Biochemist: The target is 8-oxo-dGTP diphosphatase from Micrococcales: MTRRLVVATAIVDSLHRPTRLLAARRSRPAELAGRWEFPGGKAEPGEAPVDAVHREIREELGVTVTLGDEIVGPDDGGWFITDRHVMRLWFATVDQGDPVPLVEHDALEWLAHDALWTVDWLDGDVPIVETLAARLAPPD
The starting nanobody, numbered sequentially along its chain, is: QLQLVESGGGLVQAGGSLRLSCTASGSTSSAGWFRQGPGKEREFVAYIFFGIFTFYYADSVKGRFTISRDNAKNTLYLQMNSLKSEDTAVYYCAAKISVTPSPLVWGKGTRVTVSS

Structure prediction before any mutation:
Amino acid sequence: MTRRLVVATAIVDSLHRPTRLLAARRSRPAELAGRWEFPGGKAEPGEAPVDAVHREIREELGVTVTLGDEIVGPDDGGWFITDRHVMRLWFATVDQGDPVPLVEHDALEWLAHDALWTVDWLDGDVPIVETLAARLAPPD
Amino acid sequence: QLQLVESGGGLVQAGGSLRLSCTASGSTSSAGWFRQGPGKEREFVAYIFFGIFTFYYADSVKGRFTISRDNAKNTLYLQMNSLKSEDTAVYYCAAKISVTPSPLVWGKGTRVTVSS
């Protein structure tokens, strides 16, 4: 069975030298509410993954982003979600304005390099956060 | 305004143990420990979410350090065992008042020196 693609972003303050990561707290469904994740969503059939990223972030956070490098995972280049879903993840920066939670989220928080573990991540996102911990720099 | 007061730091030989305490002046929803070694940036050590008992530890301390809380005393602990020289740092308590996004409230720190 071919797994469905989910796309997500590690939204940072700078693609060159990231020091902060934007985390989003889920508001639904009830079993996930209060847990934090990387914003994103499912790609539609026939939709290029990059197009899905841009659509999802505009819909969910009300901003446009510039994509950086893909953050390649150990599951054939992606990140395991379920037997039916795999995630691909890109660095991104917000082009203008401030993100706001419009759809699936009820809070956003910018986390500095030493504060990544001060929010309660979805279990599936923990390996990603471990990888990113080495990628964020202290603020200047 | 929330205040956090750390205690329990000191000089200890490598292989030894210390227990740090952090007393909060009010309610918190989560809290943890951070440290800053000589010439280094402050780094995450351990964090606990009180309502759901989720714990996170930095890889460098897993199996050696244990975070815990005494709710009756409004006190957070860090039990540090099998101490190494690289554990030498100022240890800071930090906490969030609620689940609302907000900056951590920081204590002033307590110094731990691990001698060889």

Structural biologist: All structures and binding outcomes here are computed predictions, not measurements.

Biochemist: Is binding enhanced by L104H?

Structural biologist: No, predicted binding is greatly diminished. Binder Leu104 rests against target Thr118, and with histidine the complex has no reliable pose. A polar ring probably replaces that aliphatic contact poorly.

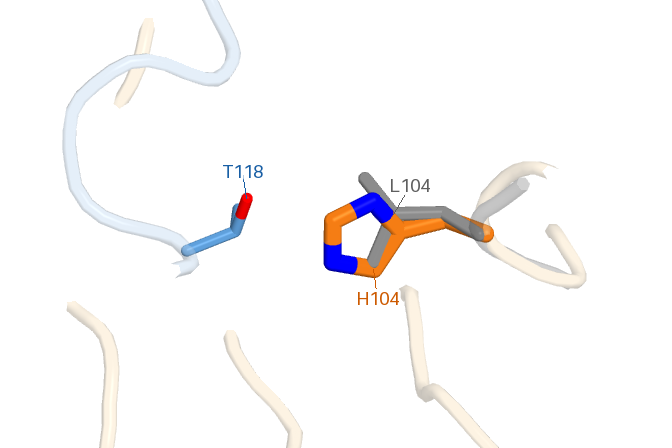
L104H overlaid on the earlier pose near target Thr118, with the old side chain gray, the new one orange and target residues blue. The close-ups each come from a single predicted structure, whose polar contacts are dashed; the text goes by what most predictions agree on, which may be fewer bonds.

Biochemist: I'm deciding whether to order L104K. Does it bind better or worse than the running best?

Structural biologist: Much worse, by prediction. Lysine brings a charge to the same Thr118 contact, and the placement is again uncertain. Both results suggest a preference for a nonpolar side chain.

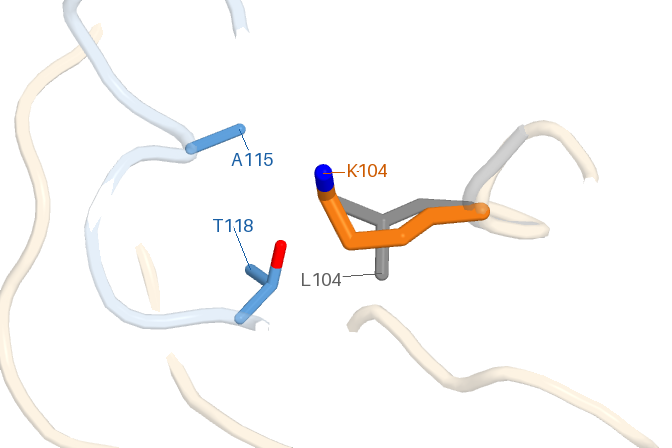
L104K overlaid on the earlier pose near target Ala115 and Thr118.

Biochemist: Is complex formation favoured or disfavoured by F49Y?

Structural biologist: Strongly disfavoured in the model. Binder Phe49 lies across target Thr118, Val119 and Asp120. Tyrosine adds only a hydroxyl, yet no convincing pose emerges, perhaps because that group lacks room or a partner.

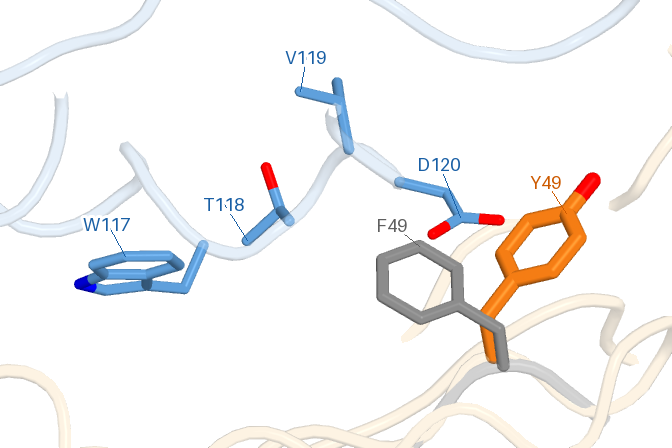
F49Y overlaid on the earlier pose near target Trp117 through Asp120.

Biochemist: Does P101I enhance binding?

Structural biologist: No, computed binding falls sharply. Binder Pro101 sits against Ala107 and Glu109 on a target strand, while the mutant cannot be placed reliably. Proline's compact ring restricts the backbone and may hold a loop shape that isoleucine cannot.

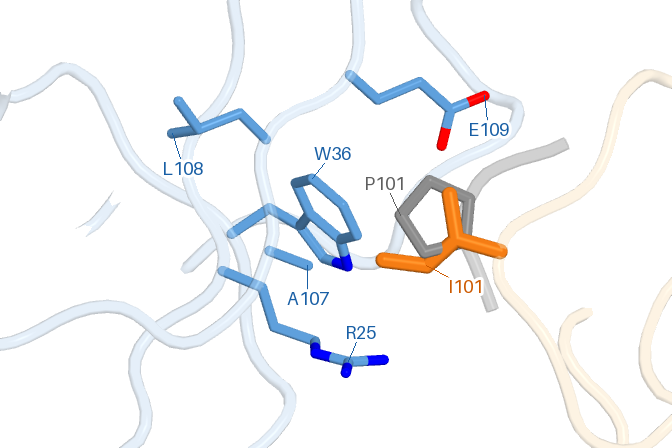
P101I overlaid on the earlier pose near target Arg25, Trp36 and Ala107 through Glu109.

Biochemist: Would T54Y bind better or worse?

Structural biologist: Far worse, the prediction says. Binder Thr54 touches target Asp120, and tyrosine leaves the docking unresolved. Its large ring may crowd a spot suited to a small polar residue.

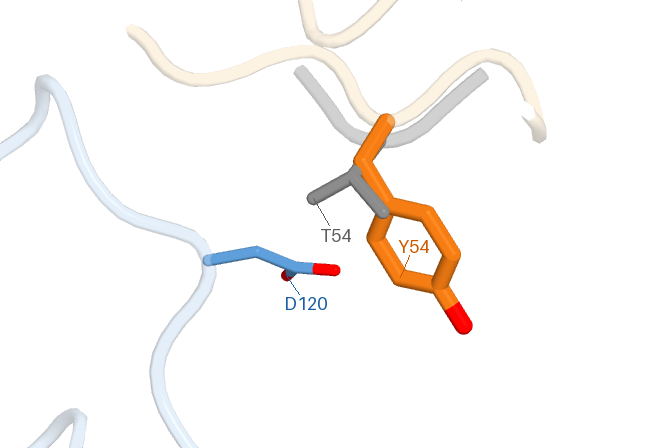
T54Y overlaid on the earlier pose near target Asp120.

Biochemist: Is the complex favoured or disfavoured by Y47M?

Structural biologist: Heavily disfavoured, as modelled. Binder Tyr47 leans on target Thr118, and methionine yields no dependable arrangement. A flexible chain presumably cannot reproduce the ring's broad, rigid surface.

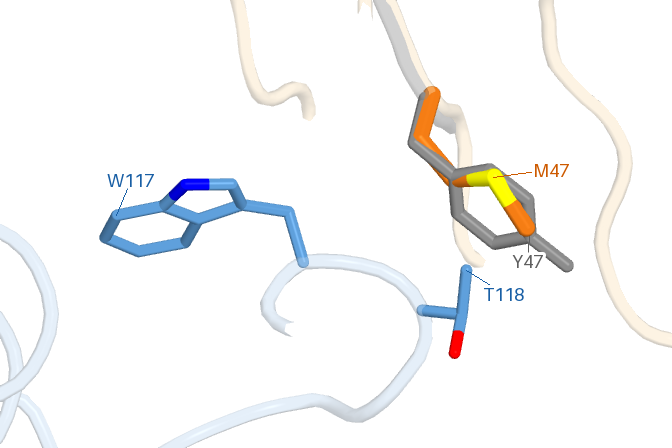
Y47M overlaid on the earlier pose near target Trp117 and Thr118.

Biochemist: Is binding enhanced by T54K?

Structural biologist: No, it is predicted to be much weaker. Lysine could in principle turn threonine's contact with target Asp120 into a salt bridge, but no trustworthy pose supports that. As with tyrosine, size may be the problem.

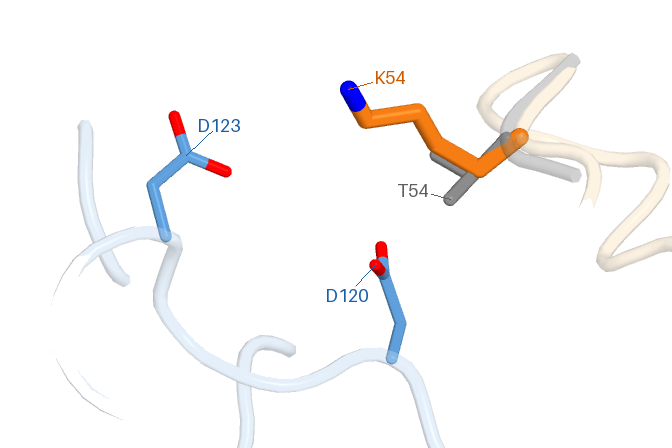
T54K overlaid on the earlier pose near target Asp120 and Asp123.

Biochemist: If I order K96H, should I expect better or worse binding?

Structural biologist: Worse; predicted binding drops. Binder Lys96 forms a salt bridge with target Glu109 and a hydrogen bond to the Thr118 backbone. The mutant's contacts are uncertain, but histidine, shorter and mostly neutral, seems unlikely to make both.

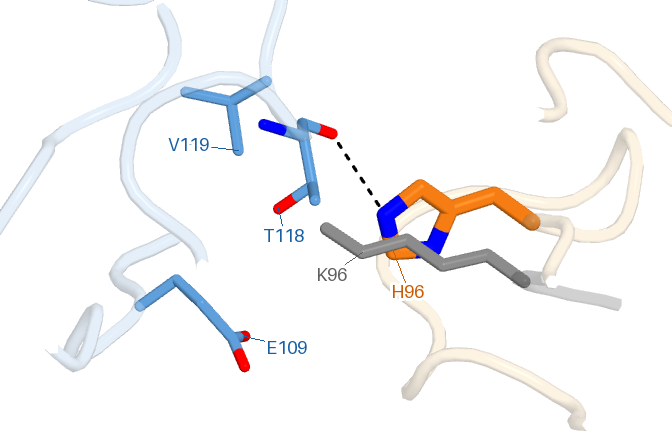
K96H with target Glu109, Thr118 and Val119.

Biochemist: Does Y56F favour or disfavour the complex?

Structural biologist: It strongly disfavours the modelled complex. Binder Tyr56 nestles against target Trp117 and Trp121, hydrogen bonding to Asp120 and the Trp121 backbone. Phenylalanine gives no settled pose, suggesting that the missing hydroxyl is an anchor.

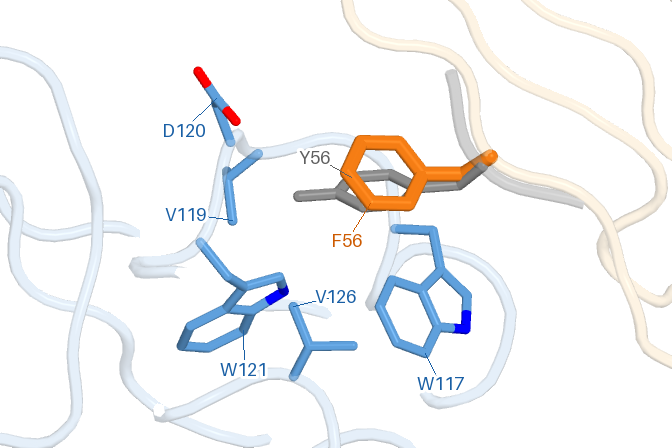
Y56F overlaid on the earlier pose near target Trp117, Asp120 and Trp121.

Biochemist: Does F49L enhance binding?

Structural biologist: No, expected binding is greatly reduced, with no clear docking. Leucine stays hydrophobic but probably cannot cover target Thr118 through Asp120 as the flat phenyl ring does.

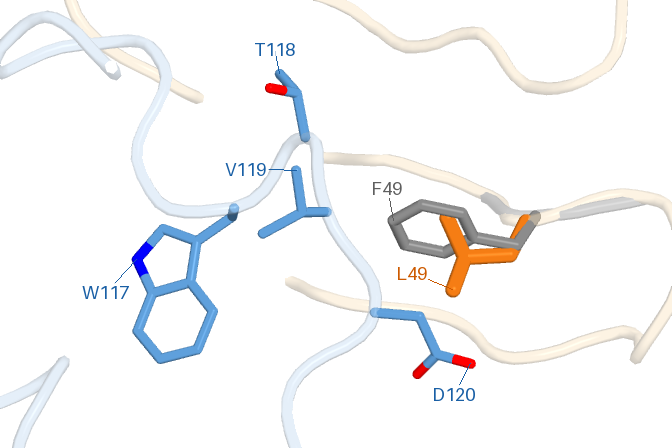
F49L overlaid on the earlier pose near target Trp117 through Asp120.

Biochemist: Is F49S better or worse than the running best?

Structural biologist: Much worse in predicted binding. Serine removes most of the surface that meets that target loop, and the pose is doubtful. Together with tyrosine and leucine, it suggests a need for a plain aromatic ring.

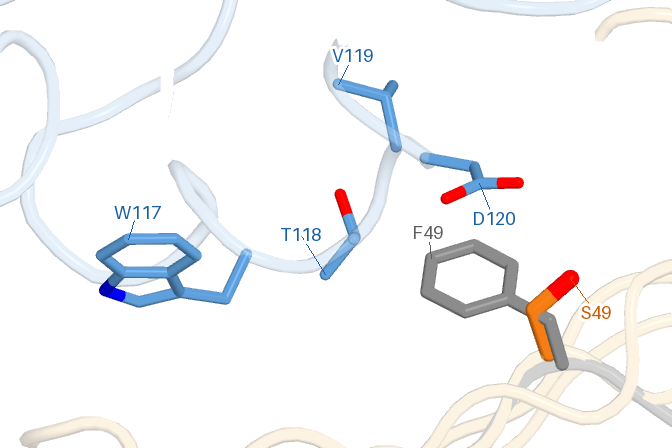
F49S overlaid on the earlier pose near target Trp117 through Asp120.

Biochemist: Is complex formation favoured or disfavoured by F53G?

Structural biologist: Strongly favoured in the prediction, so this mutant becomes the running best. Neither Phe53 nor Gly53 of the binder touches the target consistently, and neighbouring Ile52 loses its packing against target Asp120. The contacts therefore don't explain the gain, though glycine may let the binder loop adopt a more suitable shape.

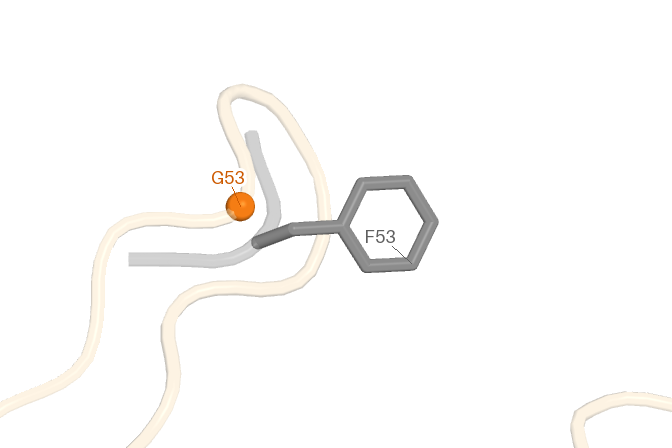
F53G, with no target residue close enough to draw.

Biochemist: With Gly53 in place, is binding enhanced by Y56F?

Structural biologist: No, computed binding is greatly diminished. Phenylalanine still meets target Trp117 and Trp121, and also touches Asp120, but the hydrogen bond to the Trp121 backbone is gone. Since the ring's packing survives, the hydroxyl is the likely difference.

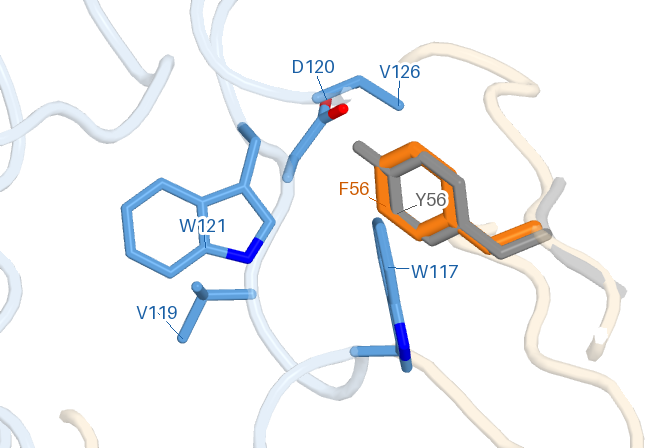
Y56F with target Trp117, Asp120 and Trp121.

Biochemist: Would Y56I bind better or worse than the running best?

Structural biologist: Far worse, as modelled, and its position is uncertain. Isoleucine has neither the ring that meets the two target tryptophans nor the hydroxyl that reaches the backbone. Hydrophobicity alone appears insufficient.

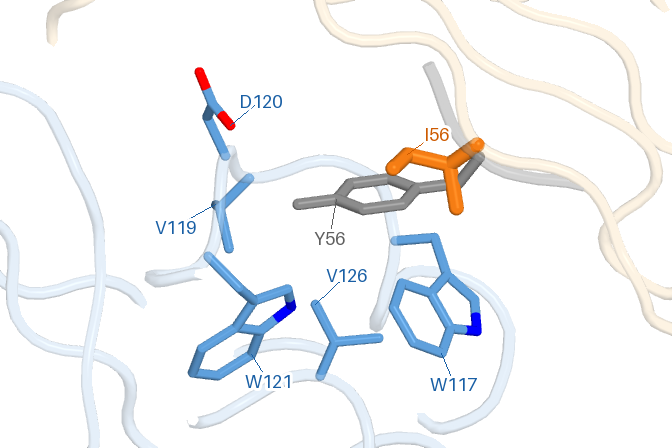
Y56I overlaid on the earlier pose near target Trp117, Asp120 and Trp121.

Biochemist: Is the complex favoured or disfavoured by K96Y?

Structural biologist: Heavily disfavoured, by prediction. In the running best, binder Lys96 pairs with target Glu109 and hydrogen bonds to both the backbone and side chain of Thr118. Tyrosine, like histidine, gives no reliable pose, which points to a need for lysine's flexible reach and positive charge.

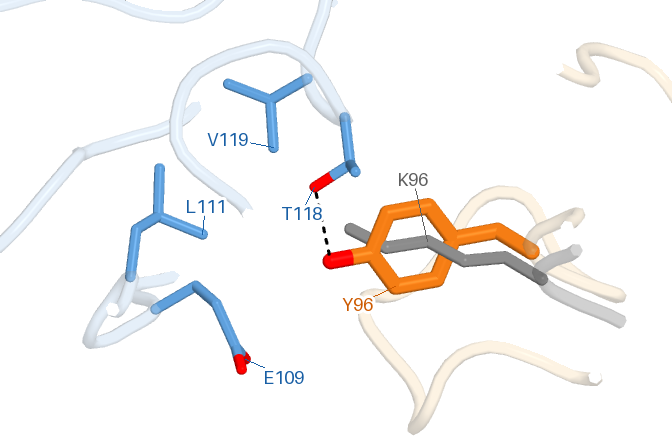
K96Y with target Glu109, Leu111, Thr118 and Val119.

Biochemist: Does Y47S enhance binding?

Structural biologist: No, predicted binding drops steeply. Binder Tyr47 now contacts target Trp117 as well as Thr118, whereas the mutant has no well-defined placement. Serine keeps a hydroxyl but, like methionine, lacks the ring that probably supplies the packing.

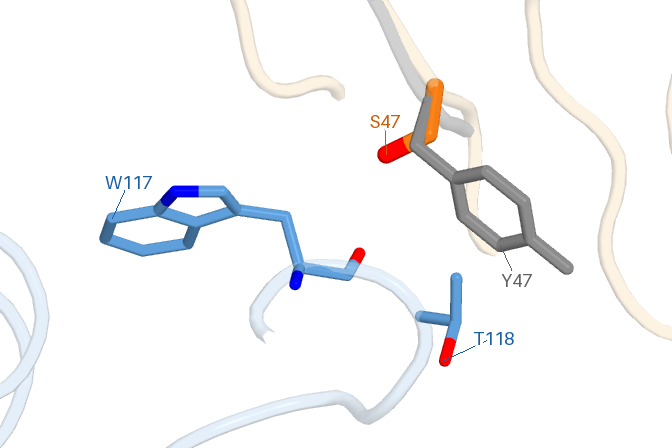
Y47S overlaid on the earlier pose near target Trp117 and Thr118.

Biochemist: I'm considering ordering I52S. Does it bind better or worse than the running best?

Structural biologist: Much better; predicted binding improves greatly, and the substitution is kept. Binder Ile52 only grazes target Arg35 and Asp120, whereas Ser52 hydrogen bonds to Asp120. A small hydroxyl donor plausibly suits that carboxylate better than a branched hydrocarbon does.

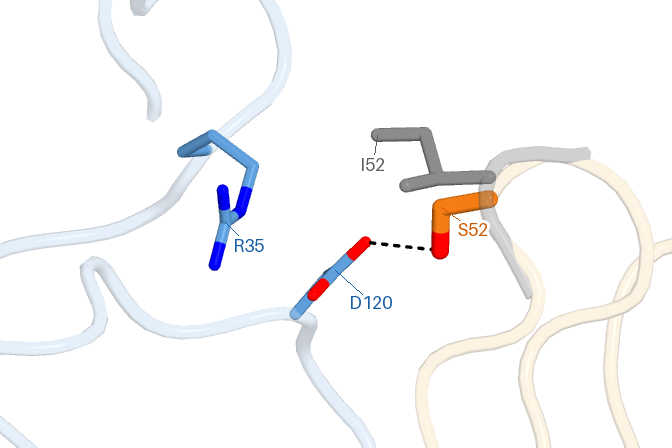
I52S with target Arg35 and Asp120.

Biochemist: Which design is best overall?

Structural biologist: The F53G/I52S mutant, which has a confidently modelled interface and is predicted to bind far better than the start: QLQLVESGGGLVQAGGSLRLSCTASGSTSSAGWFRQGPGKEREFVAYIFFGSGTFYYADSVKGRFTISRDNAKNTLYLQMNSLKSEDTAVYYCAAKISVTPSPLVWGKGTRVTVSS

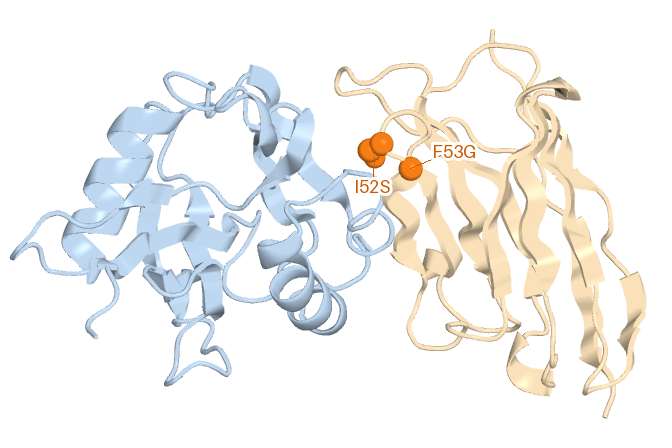
The whole final complex, with the target pale blue, the binder pale orange and the F53G/I52S positions as orange spheres.

Biochemist: What does this target want from a binder?

Structural biologist: The predictions favour aromatic cover over the target loop from Trp117 to Trp121, supplied by binder Tyr47, Phe49 and Tyr56, with the Tyr56 hydroxyl bonded to the target backbone. They also favour binder Lys96 linking target Glu109 and Thr118, nonpolar leucine at binder position 104, and proline at 101 against the target strand.

Around target Asp120, they favour small hydroxyl side chains: binder Ser52 and Thr54 both hydrogen bond to it in the final model, with glycine between them. That model also has salt bridges from binder Arg42 to target Asp114 and from binder Lys62 to target Glu130, though no mutant tests their value.

On the binder, the predictions argue against bulky residues at 52 through 54, polar or charged ones at 104, losing any of the three aromatic rings, and replacing Lys96 or Pro101. Even one hydroxyl appears to matter, so avoid adding it at 49 or removing it at 56.